A binder for this putative kinase from Actinomycetes faces a chemically mixed surface, where greasy side chains and exposed loop backbone lie among acidic and basic groups. It has to cover the nonpolar parts without leaving buried polar groups unpartnered. The structures and binding effects described here all come from computation, not from measurement.

Target sequence: MANGAARLVVFAGLPGSGKTTVARVLADEIGATFLRIDTIEAAIVSTLTPFEGNPVGYVAAAWVAEDQLRGGRAVVVDACNNLEIARKTWTDLAHRTGVPLRWVEVVCSDPVRHRERVQARTPDWPGQGNPTWAQVRARPWEPFTEPRILVDTIDTVETLVADIRRKLHED

Starting binder, an 81-residue miniprotein: GKEEILKDIKSFDAKQAKSLRLYMSDVMISKFGIDVSSIDMEKVNAGDKEYAKKILKKLVNSPLFDKLSFYFLYFIKMTKQ

Here is the predicted structure of the unmutated complex.
Amino acid sequence: MANGAARLVVFAGLPGSGKTTVARVLADEIGATFLRIDTIEAAIVSTLTPFEGNPVGYVAAAWVAEDQLRGGRAVVVDACNNLEIARKTWTDLAHRTGVPLRWVEVVCSDPVRHRERVQARTPDWPGQGNPTWAQVRARPWEPFTEPRILVDTIDTVETLVADIRRKLHED
Amino acid sequence: GKEEILKDIKSFDAKQAKSLRLYMSDVMISKFGIDVSSIDMEKVNAGDKEYAKKILKKLVNSPLFDKLSFYFLYFIKMTKQ
């Protein structure tokens, strides 16, 4: 059986936390569809210049994720998910599809390293700047009230992905 | 329009008002690059309803309102579910 059971693994973390790197490696290792909200938004902005500044990225990603989950595939979602309204997107999706949902919160507990990563980021698309460190620091964050796997990118990606995979199997 | 958005927001309890302020602050920072440092986050986090109304009226009356209106309407829709 090469096909894994449908499940939804949703990442949360601030820009520069290392979230995308960990999520992409996990998706590759478990054969999951990788969905990155920033990529969807970048594509929309690149083609619909006057149609910026709306919540379409989370909505579009959820619709694509639903197709994948109903097709029996695992999905890994890479988004900030800093607020309950964003997280509701995924809890609602898991509810209506009946698949297990696992949260992975990614932090970088070393503020010097976190700042360096924010400052070194490559923009997602031409003509768009990166957020400044001040902007990242100002992003509101609602504490998780749901169980989540917490990982800290002071450790290596390989170590973190192995830990996440072990915890996914414990269910 | 603006009047309908303000009407819905006026009906929010303290938790809903706090959630809206957090959401709109995040939108301003992450999508528009706007500095919201003049907002008293302690009052926002405490759920101060009168402060929340003052700040939200400021945002609705901003020249940016048309750009922000989709985010307001989206939040209202998600809150009413």

The binder meets the target with its second and fifth helices. Each trial alters the current lead, the best design so far, and is judged against it.

Trial 1. Is mutating binder tyrosine 71 to isoleucine predicted to hurt or help binding?

Result: It hurts badly, and the complex can no longer be modelled reliably. Tyr71, in the fifth helix, lies against the target's Gly53, Asn54 and Pro55 and hydrogen bonds to the Asn54 backbone. Isoleucine is shorter and has neither ring nor hydroxyl, so it probably cannot cover this loop or bond to it. The starting design remains the current lead.

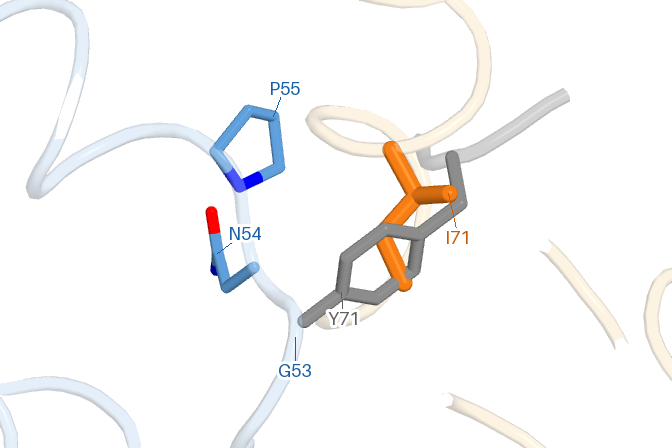
Tyrosine 71 to isoleucine near target Gly53, Asn54 and Pro55, with the old side chain gray, the new one orange and target residues blue. Each close-up shows one of several predicted models, with close polar atoms joined by dashes; the description keeps to bonds found in a majority of the models.

Trial 2. Determine whether predicted binding rises after mutating lysine 57 to isoleucine.

Result: Yes, it rises. Position 57, in the binder's fourth helix, makes no lasting contact with the target as either residue, so the contacts do not explain the gain. An effect on the binder's own fold is possible. Ile57 is carried forward.

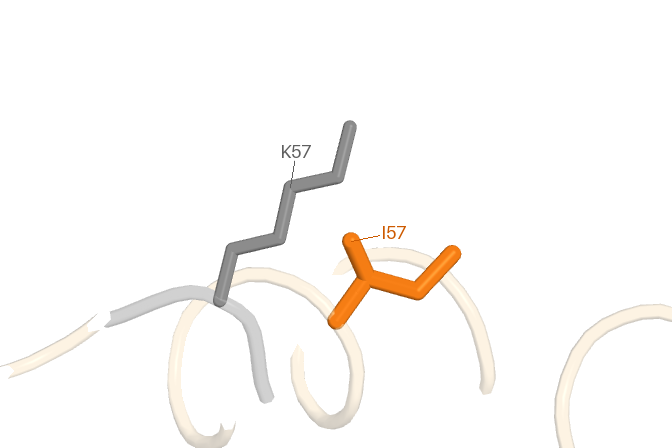
Lysine 57 to isoleucine, with no target residue near enough to draw.

Trial 3. Does the variant with serine 30 and lysine 31 both changed to leucine retain less predicted affinity than the current lead?

Result: Yes, far less, with no trustworthy bound arrangement. In the binder's second helix, Ser30 rests against target Arg139 and Lys31 forms a salt bridge with target Glu41. Leucines cannot pair with these charges and would put greasy bulk beside them, a plausible cost, though either mutation could be responsible. Both are dropped.

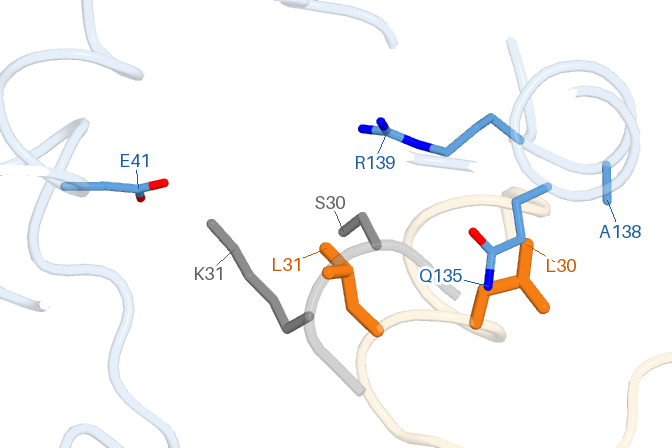
Serine 30 and lysine 31 to leucine, laid onto the earlier design's pose, near target Glu41 and Arg139.

Trial 4. Can I change leucine 22 to alanine and aspartate 26 to glutamate without worrying about a predicted loss of binding?

Result: No, binding is expected to drop sharply, and the binder's placement becomes uncertain. In the second helix, Leu22 touches target Leu83 and Glu142. Asp26 hydrogen bonds to target Asn82, forms a salt bridge with Arg139 and fits against Leu83 and Pro140. Alanine gives up nonpolar surface, while glutamate keeps the charge but may carry it too far. The two effects cannot be separated, and neither mutation is kept.

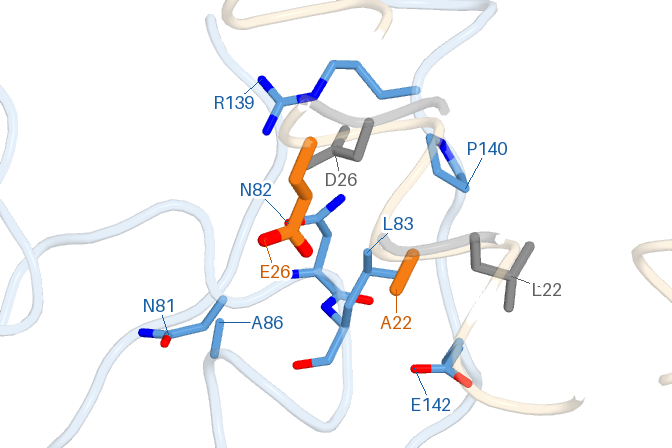
Leucine 22 to alanine and aspartate 26 to glutamate, laid onto the earlier design's pose, near target Asn82, Leu83, Arg139 and Glu142.

Trial 5. Do leucine 22 to isoleucine and isoleucine 29 to glutamine together weaken or strengthen modelled binding?

Result: They weaken it greatly, leaving no dependable model of the complex. Binder Ile29, also in the second helix, lies against target Gln135, Ala138 and Arg139, and polar glutamine may suit that patch less well. Isoleucine at 22 stays greasy but branches closer to the backbone, which could spoil the fit with target Leu83. The current lead stands.

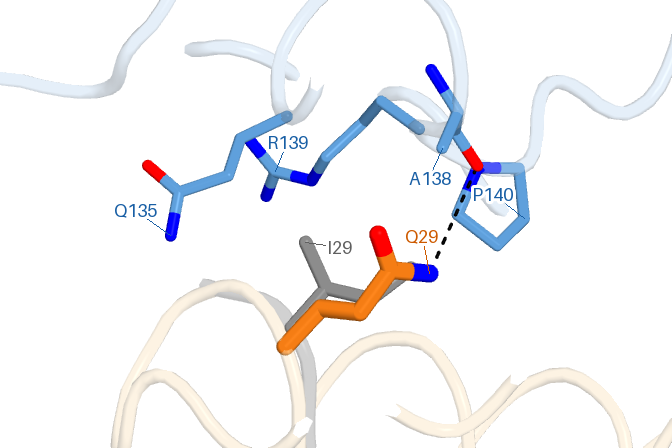
Isoleucine 29 to glutamine near target Gln135, Ala138 and Arg139.

Trial 6. Say whether changing tyrosines 71 and 74 to phenylalanine hurts or helps predicted binding.

Result: It hurts. Binder Phe71 still covers target Gly53, Asn54 and Pro55 but loses the backbone hydrogen bond. One turn along the fifth helix, Tyr74 reaches target Pro55, Val59 and Ile85, whereas Phe74 reaches only Pro55. Only the hydroxyls are removed, so at least one appears to matter for bonding or reach. Both tyrosines stay.

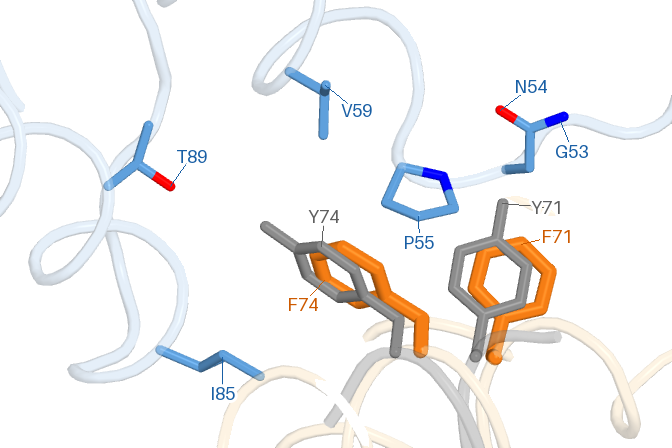
Tyrosines 71 and 74 to phenylalanine near target Asn54, Pro55, Val59 and Ile85.

Trial 7. Determine whether computed binding rises after aspartate 26 to serine and phenylalanine 32 to tyrosine.

Result: No, it falls steeply, and no convincing complex emerges. Serine is short and neutral, so it cannot replace binder Asp26 in the salt bridge to target Arg139. Binder Phe32, in the same helix, has no consistent target contact in the current lead. That makes position 26 the likelier cause, without proving it. The pair is discarded.

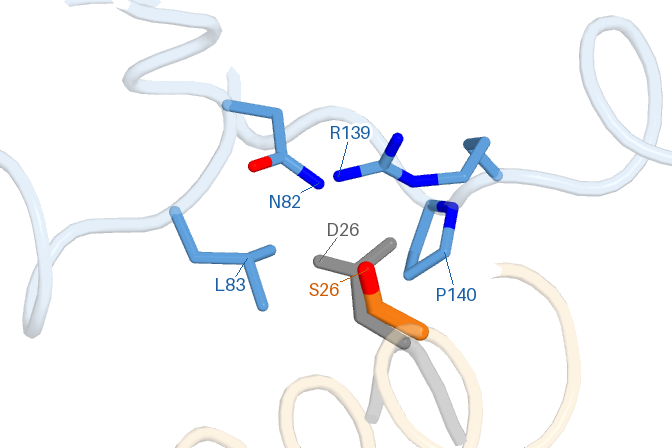
Aspartate 26 to serine, laid onto the earlier design's pose, near target Asn82 and Arg139.

Trial 8. Does the variant with lysine 67 to arginine and tyrosine 74 to lysine retain less predicted affinity than the current lead?

Result: Yes, it retains less. In the fifth helix, Arg67 forms a salt bridge with target Glu52, where lysine had no regular partner. Lys74, however, keeps only target Pro55, giving up Val59 and Ile85. Binder Tyr71 gains a hydrogen bond to the target's Gly53 backbone but leaves Pro55, and binder Met78 leaves target Lys88. The new polar links seem not to repay the lost packing, and neither mutation is kept.

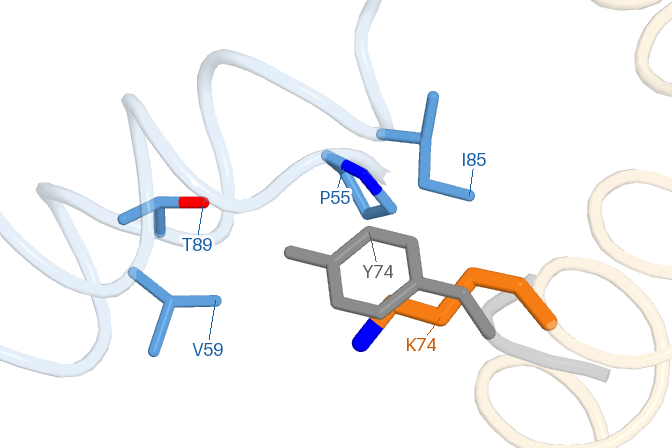
Tyrosine 74 to lysine near target Pro55, Val59 and Ile85.

Trial 9. Can I change leucine 68 to phenylalanine and phenylalanine 70 to glycine without a predicted loss of binding?

Result: Yes, binding should hold about steady. Both sit in the fifth helix, where position 68 stays clear of the target either way. Phe70 leans on target Asn54, while Gly70 only grazes Gly53, Asn54 and Pro55. The ring at 70 appears dispensable, unless Phe68 offsets its loss. The current lead is unchanged.

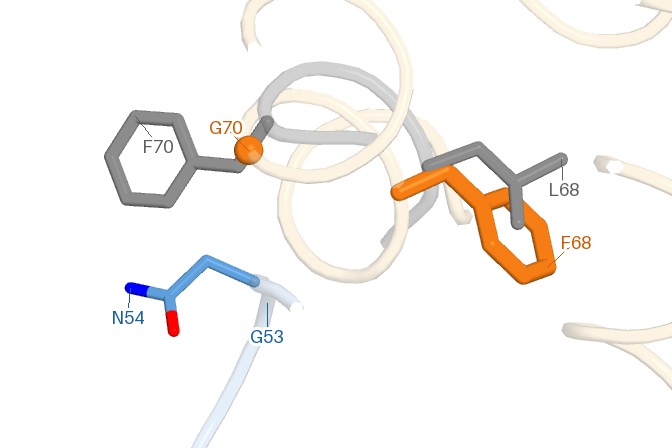
Leucine 68 to phenylalanine and phenylalanine 70 to glycine near target Gly53 and Asn54.

Trial 10. Do leucine 22 to methionine and aspartate 26 to leucine weaken or strengthen predicted binding?

Result: They weaken it severely, and the binder has no reliable position on the target. Leucine at 26 resembles aspartate in shape but offers no polar partner to target Asn82 or Arg139. Flexible methionine may also fit target Leu83 less snugly than binder Leu22 does. The blame cannot be divided, and both are dropped.

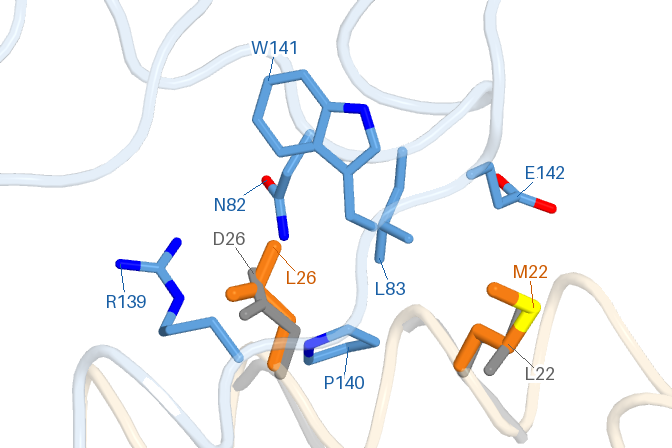
Leucine 22 to methionine and aspartate 26 to leucine, laid onto the earlier design's pose, near target Asn82, Leu83, Arg139 and Glu142.

Trial 11. Say whether lysine 15 to threonine hurts or helps modelled binding.

Result: It hurts a great deal. Lys15, in the binder's second helix, only brushes target Glu84. Thr15 loses that touch, and binder Met78 also parts from target Lys88. These small changes hardly explain so large a drop, though lost charge attraction or threonine's poorer fit in helices may contribute. Lys15 stays.

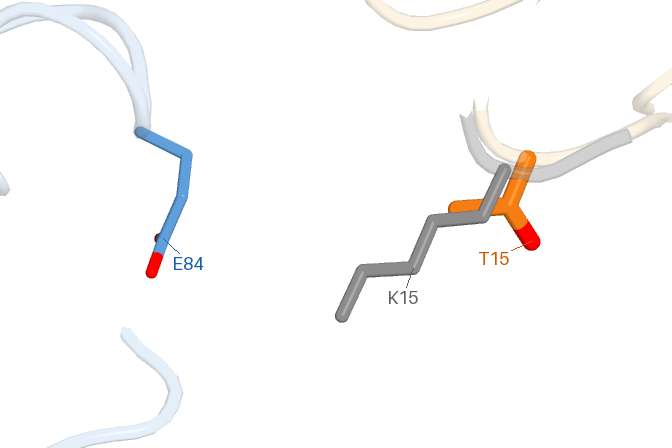
Lysine 15 to threonine near target Glu84.

Trial 12. Determine whether predicted binding rises after phenylalanine 70 to histidine and methionine 78 to lysine.

Result: Yes, it rises. Binder His70 keeps the contact with target Asn54 using a more polar ring. Further along the fifth helix, Lys78 exchanges methionine's contacts with target Ile85 and Lys88 for a salt bridge with Asp92. That pairing is a plausible source of the gain, but neither mutation is tested alone. Both enter the current lead.

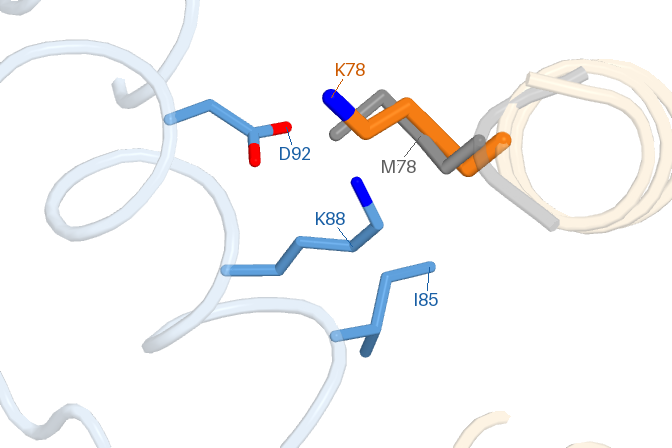
Methionine 78 to lysine near target Ile85, Lys88 and Asp92.

Trial 13. Does the proline 63 to glycine variant retain less computed affinity than the current lead?

Result: Yes, it retains less. Neither residue engages the target, so the contacts offer no explanation. Swapping rigid proline for flexible glycine may loosen the binder's fifth helix, where it sits. Pro63 is retained.

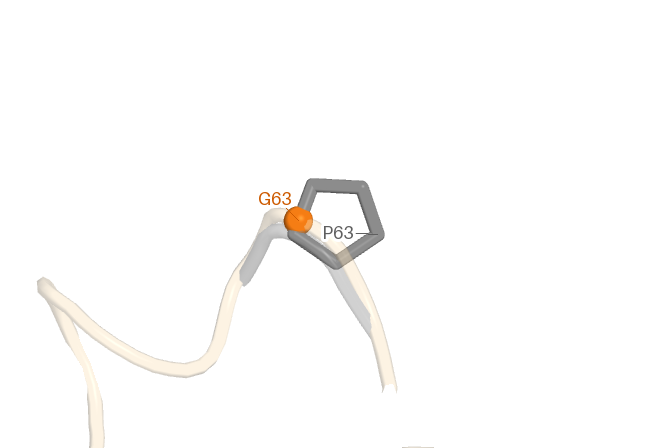
Proline 63 to glycine, with no target residue within drawing range.

Trial 14. With His70 and Lys78 in place, can I change tyrosines 71 and 74 to phenylalanine without a predicted loss of binding?

Result: No, binding likely drops a long way, and this time the bound arrangement itself is in doubt. The mutations again remove the hydroxyls from the binder rings facing the target's Asn54 loop and Val59. The larger penalty suggests that the same mutations can cost more when their neighbours change. The tyrosines remain.

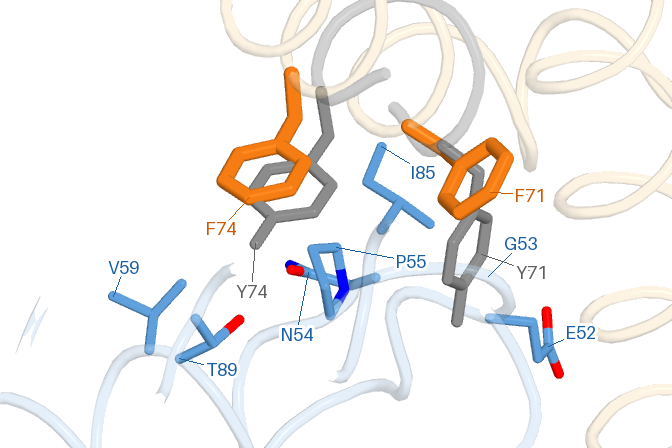
Tyrosines 71 and 74 to phenylalanine near target Gly53, Asn54, Pro55, Val59 and Ile85.

Trial 15. Do arginine 21 to leucine and serine 69 to lysine weaken or strengthen predicted binding?

Result: They strengthen it. Neither position 21 in the second helix nor 69 in the fifth holds a contact with the target, before or after. Binder Phe32, however, now settles against target Gly53, which suggests an indirect adjustment from one or both mutations. Both are carried forward.

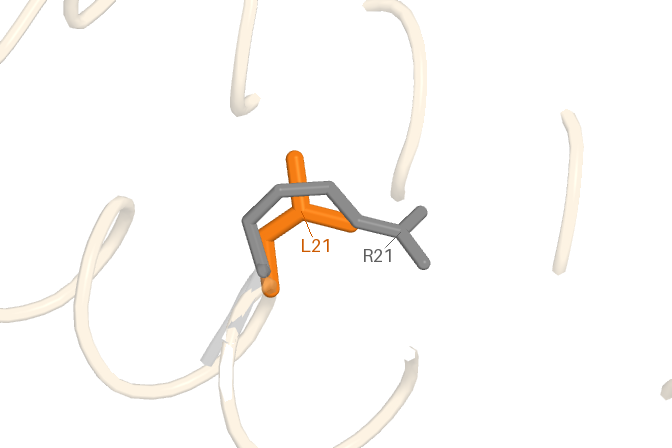
Arginine 21 to leucine, with no target residue close enough to show.

The best design overall carries Leu21, Ile57, Lys69, His70 and Lys78. It is predicted to bind far better than the starting design, with a confidently modelled interface, although the salt bridge from Lys78 to target Asp92 is not among its final contacts.

Final sequence: GKEEILKDIKSFDAKQAKSLLLYMSDVMISKFGIDVSSIDMEKVNAGDKEYAKKILIKLVNSPLFDKLKHYFLYFIKKTKQ

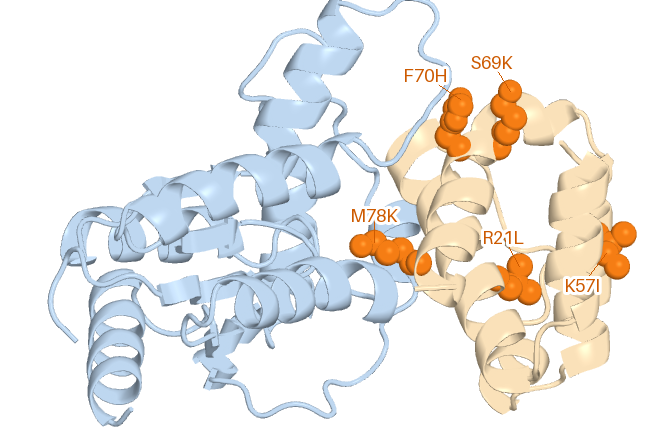
The whole final complex, with the target pale blue, the binder pale orange and side chains that differ from the start as orange spheres.

For this target, the predictions favor a second helix with aspartate at 26, facing target Asn82 and Arg139, flanked by nonpolar Leu22 and Ile29. Binder Tyr23 covers target Leu83 and Ile85, small Ser30 sits by Arg139, and Lys31 pairs with Glu41. Apart from Tyr23, which is untested, these positions are changed only in pairs, so their individual weights are uncertain.

On the fifth helix, the predictions favor tyrosine at 71 to cover and hydrogen bond to the target's Asn54 loop, and at 74 to span Pro55, Val59 and Ile85, with untested Phe75 also against Ile85. Position 70 is more tolerant, and histidine there does well alongside lysine at 78. The predictions argue against trimming the two tyrosines, replacing the charges at 26 or 31 with greasy groups, and assuming that peripheral residues such as Lys15 and Pro63 are free to change.